Fitting a Nanobody to the Loops of a MIP18 Family-Like Protein

How does a binder grip a site made almost entirely of loops, where oily side chains sit among acidic ones and exposed backbone? It must cover the greasy parts while offering partners to the polar groups it buries. The target here is a MIP18 family-like domain-containing protein from Chloroflexota, and the binder is a nanobody. All structures and changes in binding come from computer predictions, not laboratory measurements.

Target sequence: MEQVKTEDGLREALRAVIDPEIGMNVVELGLIRGIEIEPDRGHIIMIMTTPFCPYAPALLEQSRRTSQEYLGVPTTIEMGLEMWDPSMMEEGAADDWGLF

Starting nanobody: QVQLVESGGGLVQAGGSLRLSCAASGRRLHSYTVGWFRQAPGKEREFVAAINWLLGKTYYADSVKGRFTISRDNAKNTVYLQMNSLKPEDTAVYYCAAVWIKGSLRRPEDADYWGQGTQVTVSS

Modelled complex:
């Protein structure tokens, strides 16, 4: 199927990338902060839920690889400078948490 | 995988204050709900307070509301329980407990990890 590659489509592809400590995907956690799509390249800006995340290199590479697979062109990624906050999560993302 | 170590317990007079610490090693607490339970002699372990780390939401047993405050320090990978206006009935061994961030921490059986406990004794 030939489709125009879009930011929304890329975000849907990135839902396959799971933060192993939290068990939620990087999109619903709000970790994907920027997406740039050109005909011949892509670029992603991503953050982590904590500055102390030992899985950051693996999550970045997995996100880059997944994005490149979707886009079909060379894709790069960088760590953003924003501090993560719960308001960055998609609405309803914490609804199934076993809160009090 | 997560080791929890409580500290800060001791003997204090009624009306006094004490701060308990729960330091974690092995894993960062940011992916956990962390809390405190206590057990007085001859009684079952009971819930005191908990914090969902990522959301910052806190929960307290009715018997400690307004007197105890739970907080966290990400840099130190530590949870604190500030206990004010202490009463003799607060005398117990206090245990730090943790469960995965999406889990509930209301009953002792909910916890995945436990510390060894720290004694708090409140004299009249």
């Amino acid at each position: 199927m030939e489709q125009v590659k879009t930011e929304d489509g890329l975000r849907e592809a990135l839902r396959a990338v799971i933060d192993p400590e939290i068990g939620m995907n990087v999109v619903e956690l709000g970790l994907i902060r920027g997406i740039e799509i050109e005909p011949d390249r892509g670029h992603i800006i991503m953050i982590m839920t904590t500055p102390f995340c030992p899985y950051a290199p693996a999550l970045l590479e997995q996100s880059r690889r997944t994005s490149q697979e979707y886009l079909g062109v060379p894709t790069t990624i960088e760590m953003g400078l924003e501090m993560w906050d719960p308001s960055m999560m998609e609405e309803g993302a914490a609804d199934d948490w076993g809160l009090f | 995988q997560v080791q929890l170590v409580e500290s800060g317990g001791g003997l204090v007079q009624a009306g006094g204050s004490l701060r308990l610490s729960c330091a974690a090693s092995g894993r960062r607490l940011h992916s956990y709900t962390v809390g405190w339970f206590r057990q007085a002699p001859g009684k079952e372990r009971e819930f005191v307070a908990a914090i969902n780390w990522l959301l910052g939401k806190t929960y307290y047993a009715d018997s400690v509301k307004g007197r105890f405050t739970i907080s966290r320090d990400n840099a130190k990978n530590t949870v604190y329980l500030q206990m004010n206006s202490l009463k003799p009935e607060d005398t117990a061994v206090y245990y730090c407990a943790a469960v995965w961030i999406k889990g509930s921490l209301r009953r002792p059986e909910d916890a995945d990890y436990w510390g060894q406990g720290t004694q708090v004794t409140v004299s009249s």

Numbering is sequential along each chain, not an antibody scheme. Residues belong to the nanobody unless marked as the target's. Each variant is compared with the parent sequence, the best design so far.

Problem: A variant has serine in place of Arg28, isoleucine in place of Leu54 and histidine in place of Tyr59. Arg28 rests on target Phe52, Leu54 on target Ile22, Trp84 and Trp97, and Tyr59 on target Phe100. Is predicted binding worse?

Solution: No, it is comparable, and the parent stays. Ser28 has no steady contact, Ile54 trades target Ile22 for Pro86, and His59 still meets target Phe100. These edits may be individually mild or may offset one another.

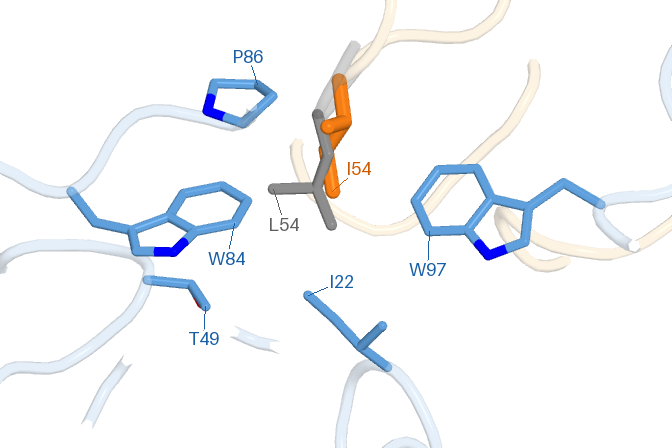
Isoleucine in place of Leu54 near target Ile22, Trp84, Pro86 and Trp97, with the old side chain gray, the new orange and the target blue. Only one of the repeated predictions is pictured each time, with dashes for its possible hydrogen bonds; the text goes by what most predictions agree on, which may be fewer bonds.

Problem: Lys102, in CDR3, lies against target Met24 and Trp97 and shares a backbone hydrogen bond with target Gly98. Does phenylalanine in its place help, hurt or do nothing in the prediction?

Solution: It hurts badly and is dropped. No reliable bound arrangement emerges. Despite the oily neighbors, a rigid, uncharged ring seems a poor substitute for a flexible, positive chain.

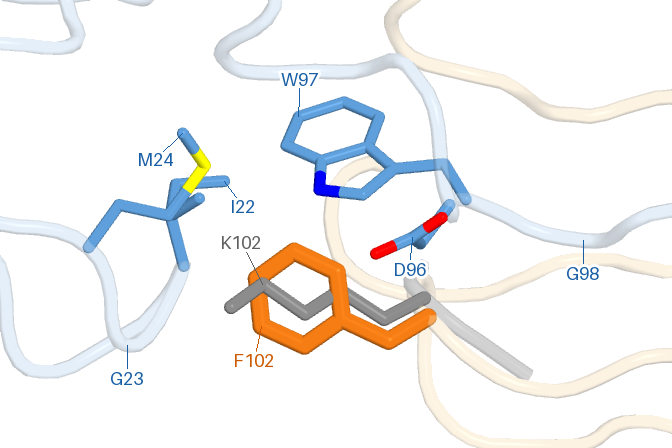
Phenylalanine in place of Lys102, near target Met24, Asp96 and Trp97.

Problem: His30, in CDR1, hydrogen-bonds to target Glu21 and touches target Thr50. Does phenylalanine in its place weaken predicted binding?

Solution: Yes, so histidine stays. Phe30 reaches target Ile22, Thr49 and Thr50, but its ring cannot hydrogen-bond, and Arg28 and Asn74 lose their target contacts. The added packing apparently fails to repay those losses.

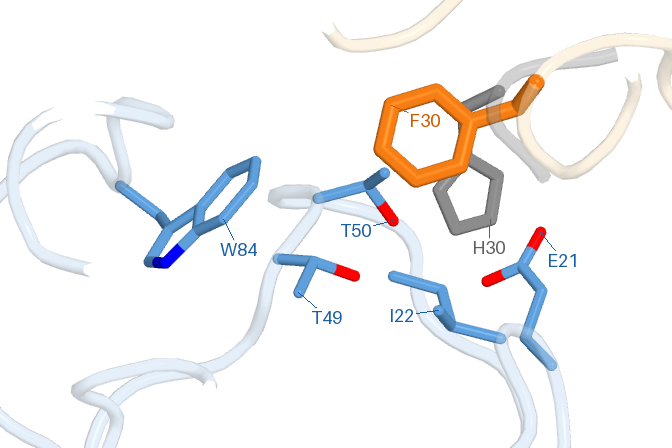
Phenylalanine in place of His30, near target Glu21, Ile22, Thr49 and Thr50.

Problem: Take methionine in place of Lys102, valine in place of Leu105 and tryptophan in place of Arg106. Lys102 lies on target Met24 and Trp97; Leu105 grazes target Phe100, and Arg106 leans on it. Is modelled binding better or worse?

Solution: Much worse, with no dependable placement, so none is kept. Removing two positive charges facing an acidic target may matter, but the edits cannot be separated.

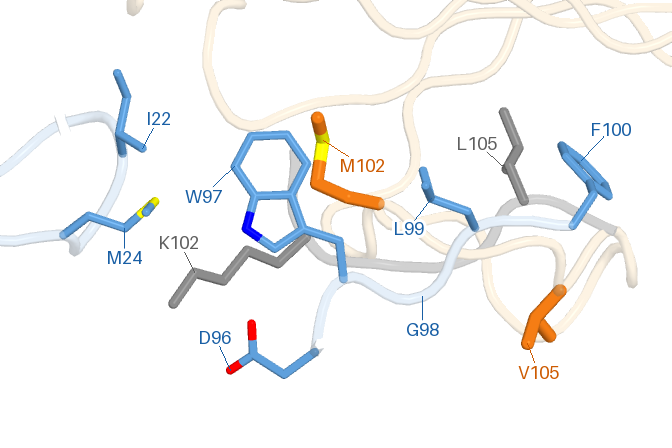
Methionine in place of Lys102 and valine in place of Leu105, overlaid on the parent's pose near target Trp97 and Phe100.

Problem: Consider aspartate in place of Ser31, phenylalanine in place of Lys102 and lysine in place of Leu105. The old residues touch target Glu21, target Met24 and Trp97, and (faintly) target Phe100, respectively. Is this variant predicted to bind worse?

Solution: Yes, far worse, and it is set aside without a credible pose. Phe102 does similar damage alone, so little can be inferred about its companions.

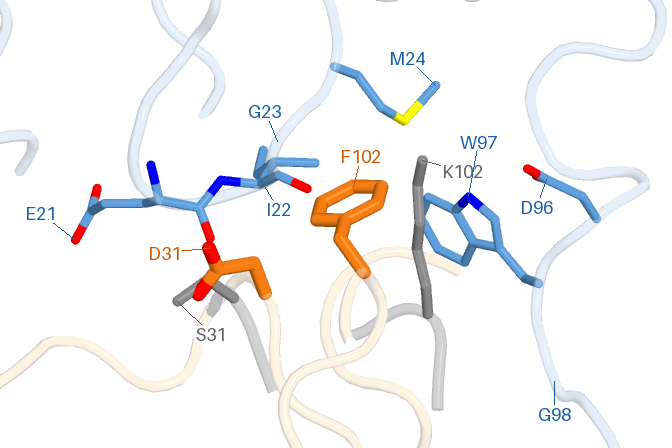
Phenylalanine in place of Lys102 and aspartate in place of Ser31, overlaid on the parent's pose near target Glu21 and Trp97.

Problem: Ser104 nestles against target Gly98 and hydrogen-bonds with its backbone. How would you rate threonine in its place for predicted binding: helpful, harmful or neutral?

Solution: Neutral, and serine remains. Threonine makes the same contacts, probably because it keeps the hydroxyl and adds only a methyl group.

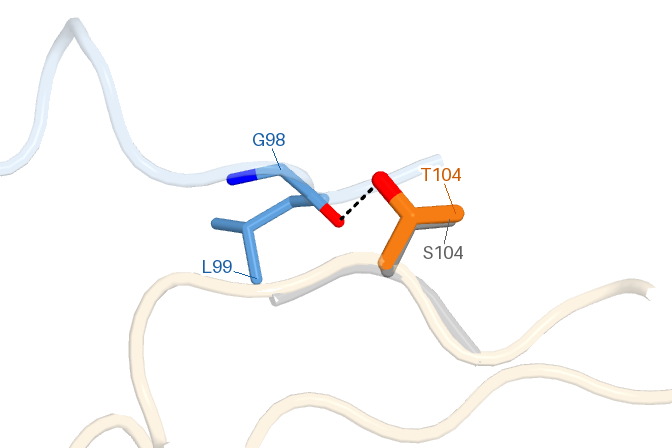
Threonine in place of Ser104, beside target Gly98 and Leu99.

Problem: A variant carries methionine in place of Ile101, asparagine in place of Leu105 and tryptophan in place of Arg106. Ile101 contacts target Trp97, Leu105 brushes target Phe100, and Arg106 rests on it. Is a weaker binder expected?

Solution: Yes, much weaker, so the parent stands. The complex is too uncertain to read. Both variants containing Trp106 fare badly, which makes it a suspect, though it never appears alone.

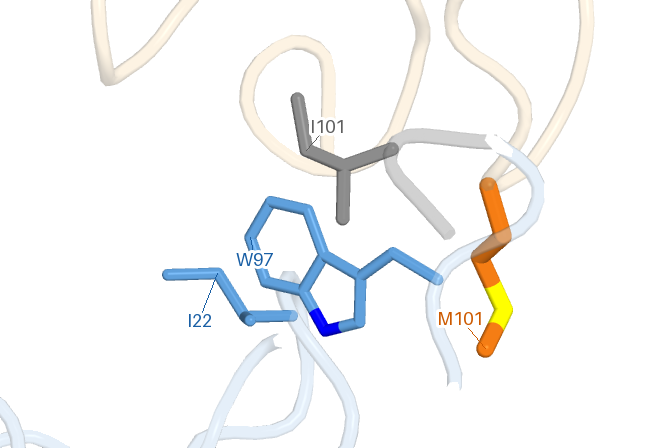
Methionine in place of Ile101, overlaid on the parent's pose near target Ile22 and Trp97.

Problem: Now take methionine in place of Leu54, arginine in place of Lys102 and lysine in place of Arg106. Leu54 touches target Ile22, Trp84 and Trp97, Lys102 target Met24, Trp97 and Gly98, and Arg106 target Phe100. Is predicted binding better or worse?

Solution: Better, and this becomes the parent sequence. Met54 adds target Thr49, while Lys106 keeps target Phe100. Arg102 retains lysine's contacts, packs against target Ile22 and hydrogen-bonds to the backbone of target Ile22 and Gly23. His30 switches its hydrogen bond from target Glu21 to Thr49. Arginine's branched, donor-rich tip plausibly suits exposed backbone, but no edit can take sole credit.

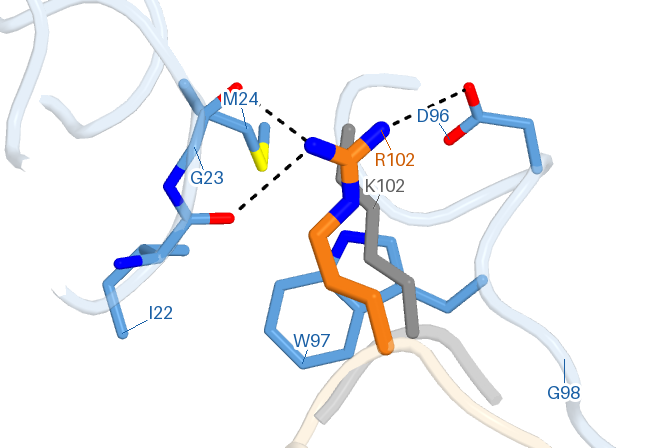
Arginine in place of Lys102, near target Ile22, Gly23, Asp96 and Trp97.

Problem: Leu105 only skims target Phe100. With serine in its place, is modelled binding worse?

Solution: Yes, and leucine stays. Ser105 grazes target Leu99. Elsewhere, His30 loses target Thr49 and Leu55 loses target Ala94, although other contacts form. Leucine may help shape CDR3; its direct contacts do not explain the result.

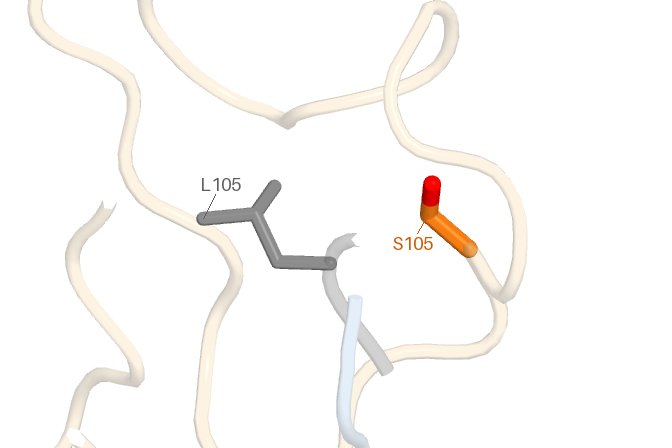
Serine in place of Leu105, with the parent overlaid on the new pose and no target residue close enough to draw.

Problem: Tyr59, in CDR2, lies against target Phe100. Is glycine in its place predicted to help, hurt or be neutral?

Solution: It helps, and Gly59 joins the parent sequence. Glycine hardly reaches target Phe100, but Thr33 now packs there, and Gly103 and Leu105 form backbone hydrogen bonds with target Leu99. Removing the ring probably lets the target's tail settle against CDR3.

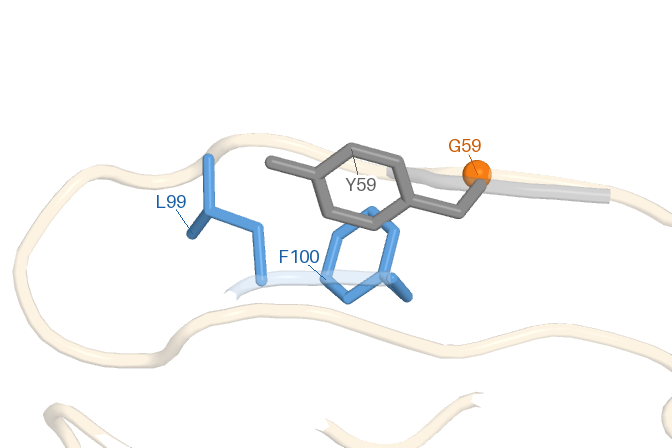
Glycine in place of Tyr59, near target Leu99 and Phe100.

Problem: Ile51 has only glancing contact with target Phe100. Does threonine in its place make a weaker binder in the prediction?

Solution: Yes, so it is not adopted. The glancing contact persists, while Arg102 stops packing against target Ile22. The cause is unclear, though isoleucine may support the nanobody's own core.

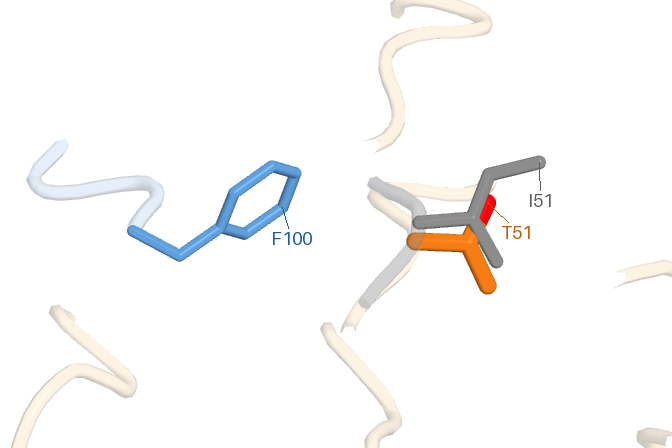
Threonine in place of Ile51, near target Phe100.

Problem: Consider tryptophan in place of Ala50, tyrosine in place of Thr58 and leucine in place of Gly59. Ala50 sits against target Phe100, which the other two scarcely reach. Should we expect better or worse binding?

Solution: Far worse, with no convincing pose, and the parent is unchanged. Three larger side chains together may crowd out target Phe100.

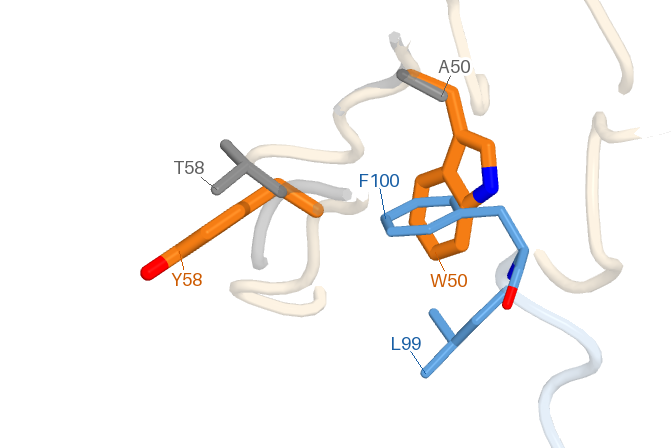
Tryptophan in place of Ala50 and tyrosine in place of Thr58, overlaid on the parent's pose near target Leu99 and Phe100.

Problem: A variant has valine in place of His30, tyrosine in place of Asn52 and isoleucine in place of Leu55. His30 contacts target Thr49 and Thr50, Asn52 target Trp97 and Leu99, and Leu55 target Ala94 and Trp97. Is predicted binding worse?

Solution: Yes, by a wide margin, and it is discarded. No trustworthy arrangement appears. A lost hydrogen bond at position 30 or crowding around target Trp97 could contribute.

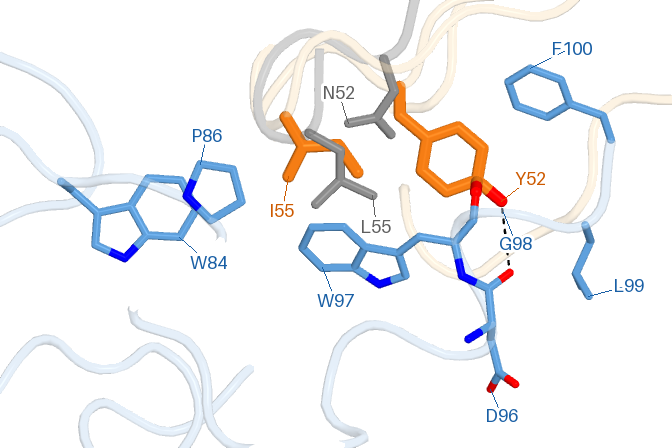
Tyrosine in place of Asn52 and isoleucine in place of Leu55, near target Trp97 and Leu99.

Problem: Take threonine in place of Ile51, serine in place of Leu55 and asparagine in place of Ser104. Ile51 skims target Phe100, Leu55 covers target Ala94 and Trp97, and Ser104 meets target Gly98. Does the set help, hurt or leave modelled binding alone?

Solution: It hurts greatly and is not kept. Asn104 gains a hydrogen bond to the backbone of target Phe100, but Ser55 scarcely reaches leucine's partners, and Arg102 lets go of target Ile22. Lost oily packing may compound the cost that Thr51 shows alone.

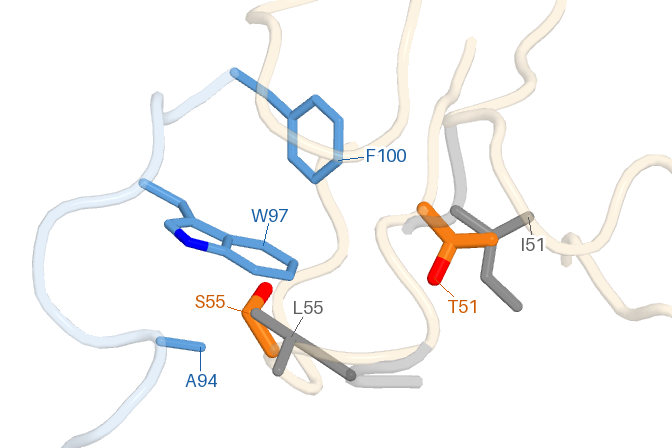
Serine in place of Leu55 and threonine in place of Ile51 near target Ala94, Trp97 and Phe100, with the parent overlaid on the new pose.

Problem: Ala50 touches target Phe100. Does valine in its place weaken predicted binding?

Solution: Yes, and alanine remains. Val50 still meets that ring, but Thr33 no longer does, suggesting that even modest extra bulk displaces it.

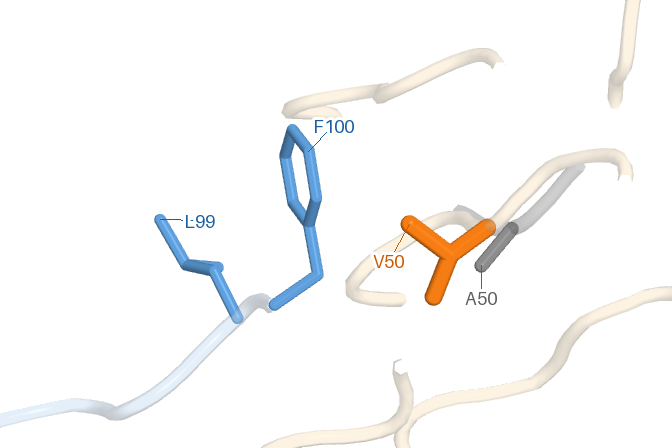
Valine in place of Ala50, near target Leu99 and Phe100.

Problem: Consider lysine in place of Asn52, alanine in place of Leu55 and serine in place of Thr58. Asn52 contacts target Trp97 and Leu99, Leu55 target Ala94 and Trp97, and Thr58 is barely within reach of target Phe100. Is predicted binding better or worse?

Solution: Much worse, so the parent holds. Without a reliable pose, we can only suspect that adding charge and removing packing beside target Trp97 is costly.

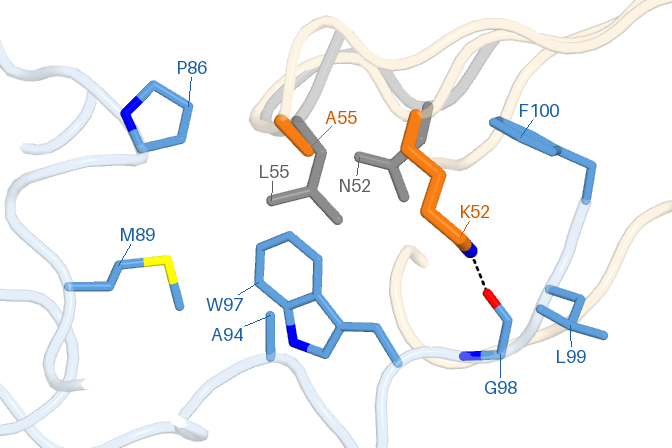
Lysine in place of Asn52 and alanine in place of Leu55, near target Ala94, Trp97 and Leu99.

The best design carries Met54, Gly59, Arg102 and Lys106. It is predicted to bind far better than the start, with a confidently modelled interface.

Final nanobody: QVQLVESGGGLVQAGGSLRLSCAASGRRLHSYTVGWFRQAPGKEREFVAAINWMLGKTGYADSVKGRFTISRDNAKNTVYLQMNSLKPEDTAVYYCAAVWIRGSLKRPEDADYWGQGTQVTVSS

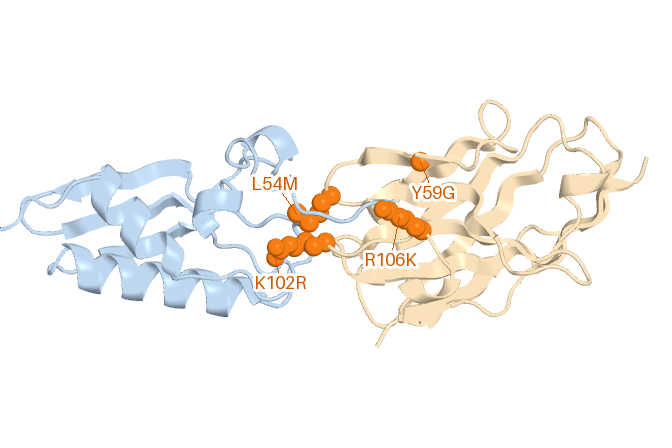
The final complex, with the target pale blue, the nanobody pale orange and side chains that differ from the start as orange spheres.

What does this target want? The predictions favor covering target Ile22 and Trp97 with oily side chains, here Met54, Leu55, Trp100 and Ile101, with compact Asn52 alongside. They favor a long, positive residue at position 102, where arginine bonds to target backbone and, in the final model, forms a salt bridge with target Asp96. Position 30 appears to suit a hydrogen-bonding side chain.

Around target Phe100, the predictions favor room: Ala50 and Gly59 accommodate the ring against Thr33, Phe47 and Lys106, while the CDR3 backbone pairs with target Gly98 and Leu99. They argue against phenylalanine at 30 or 102, extra bulk at 50, and small polar replacements for Ile51 or Leu105, even though those two side chains hardly touch the target.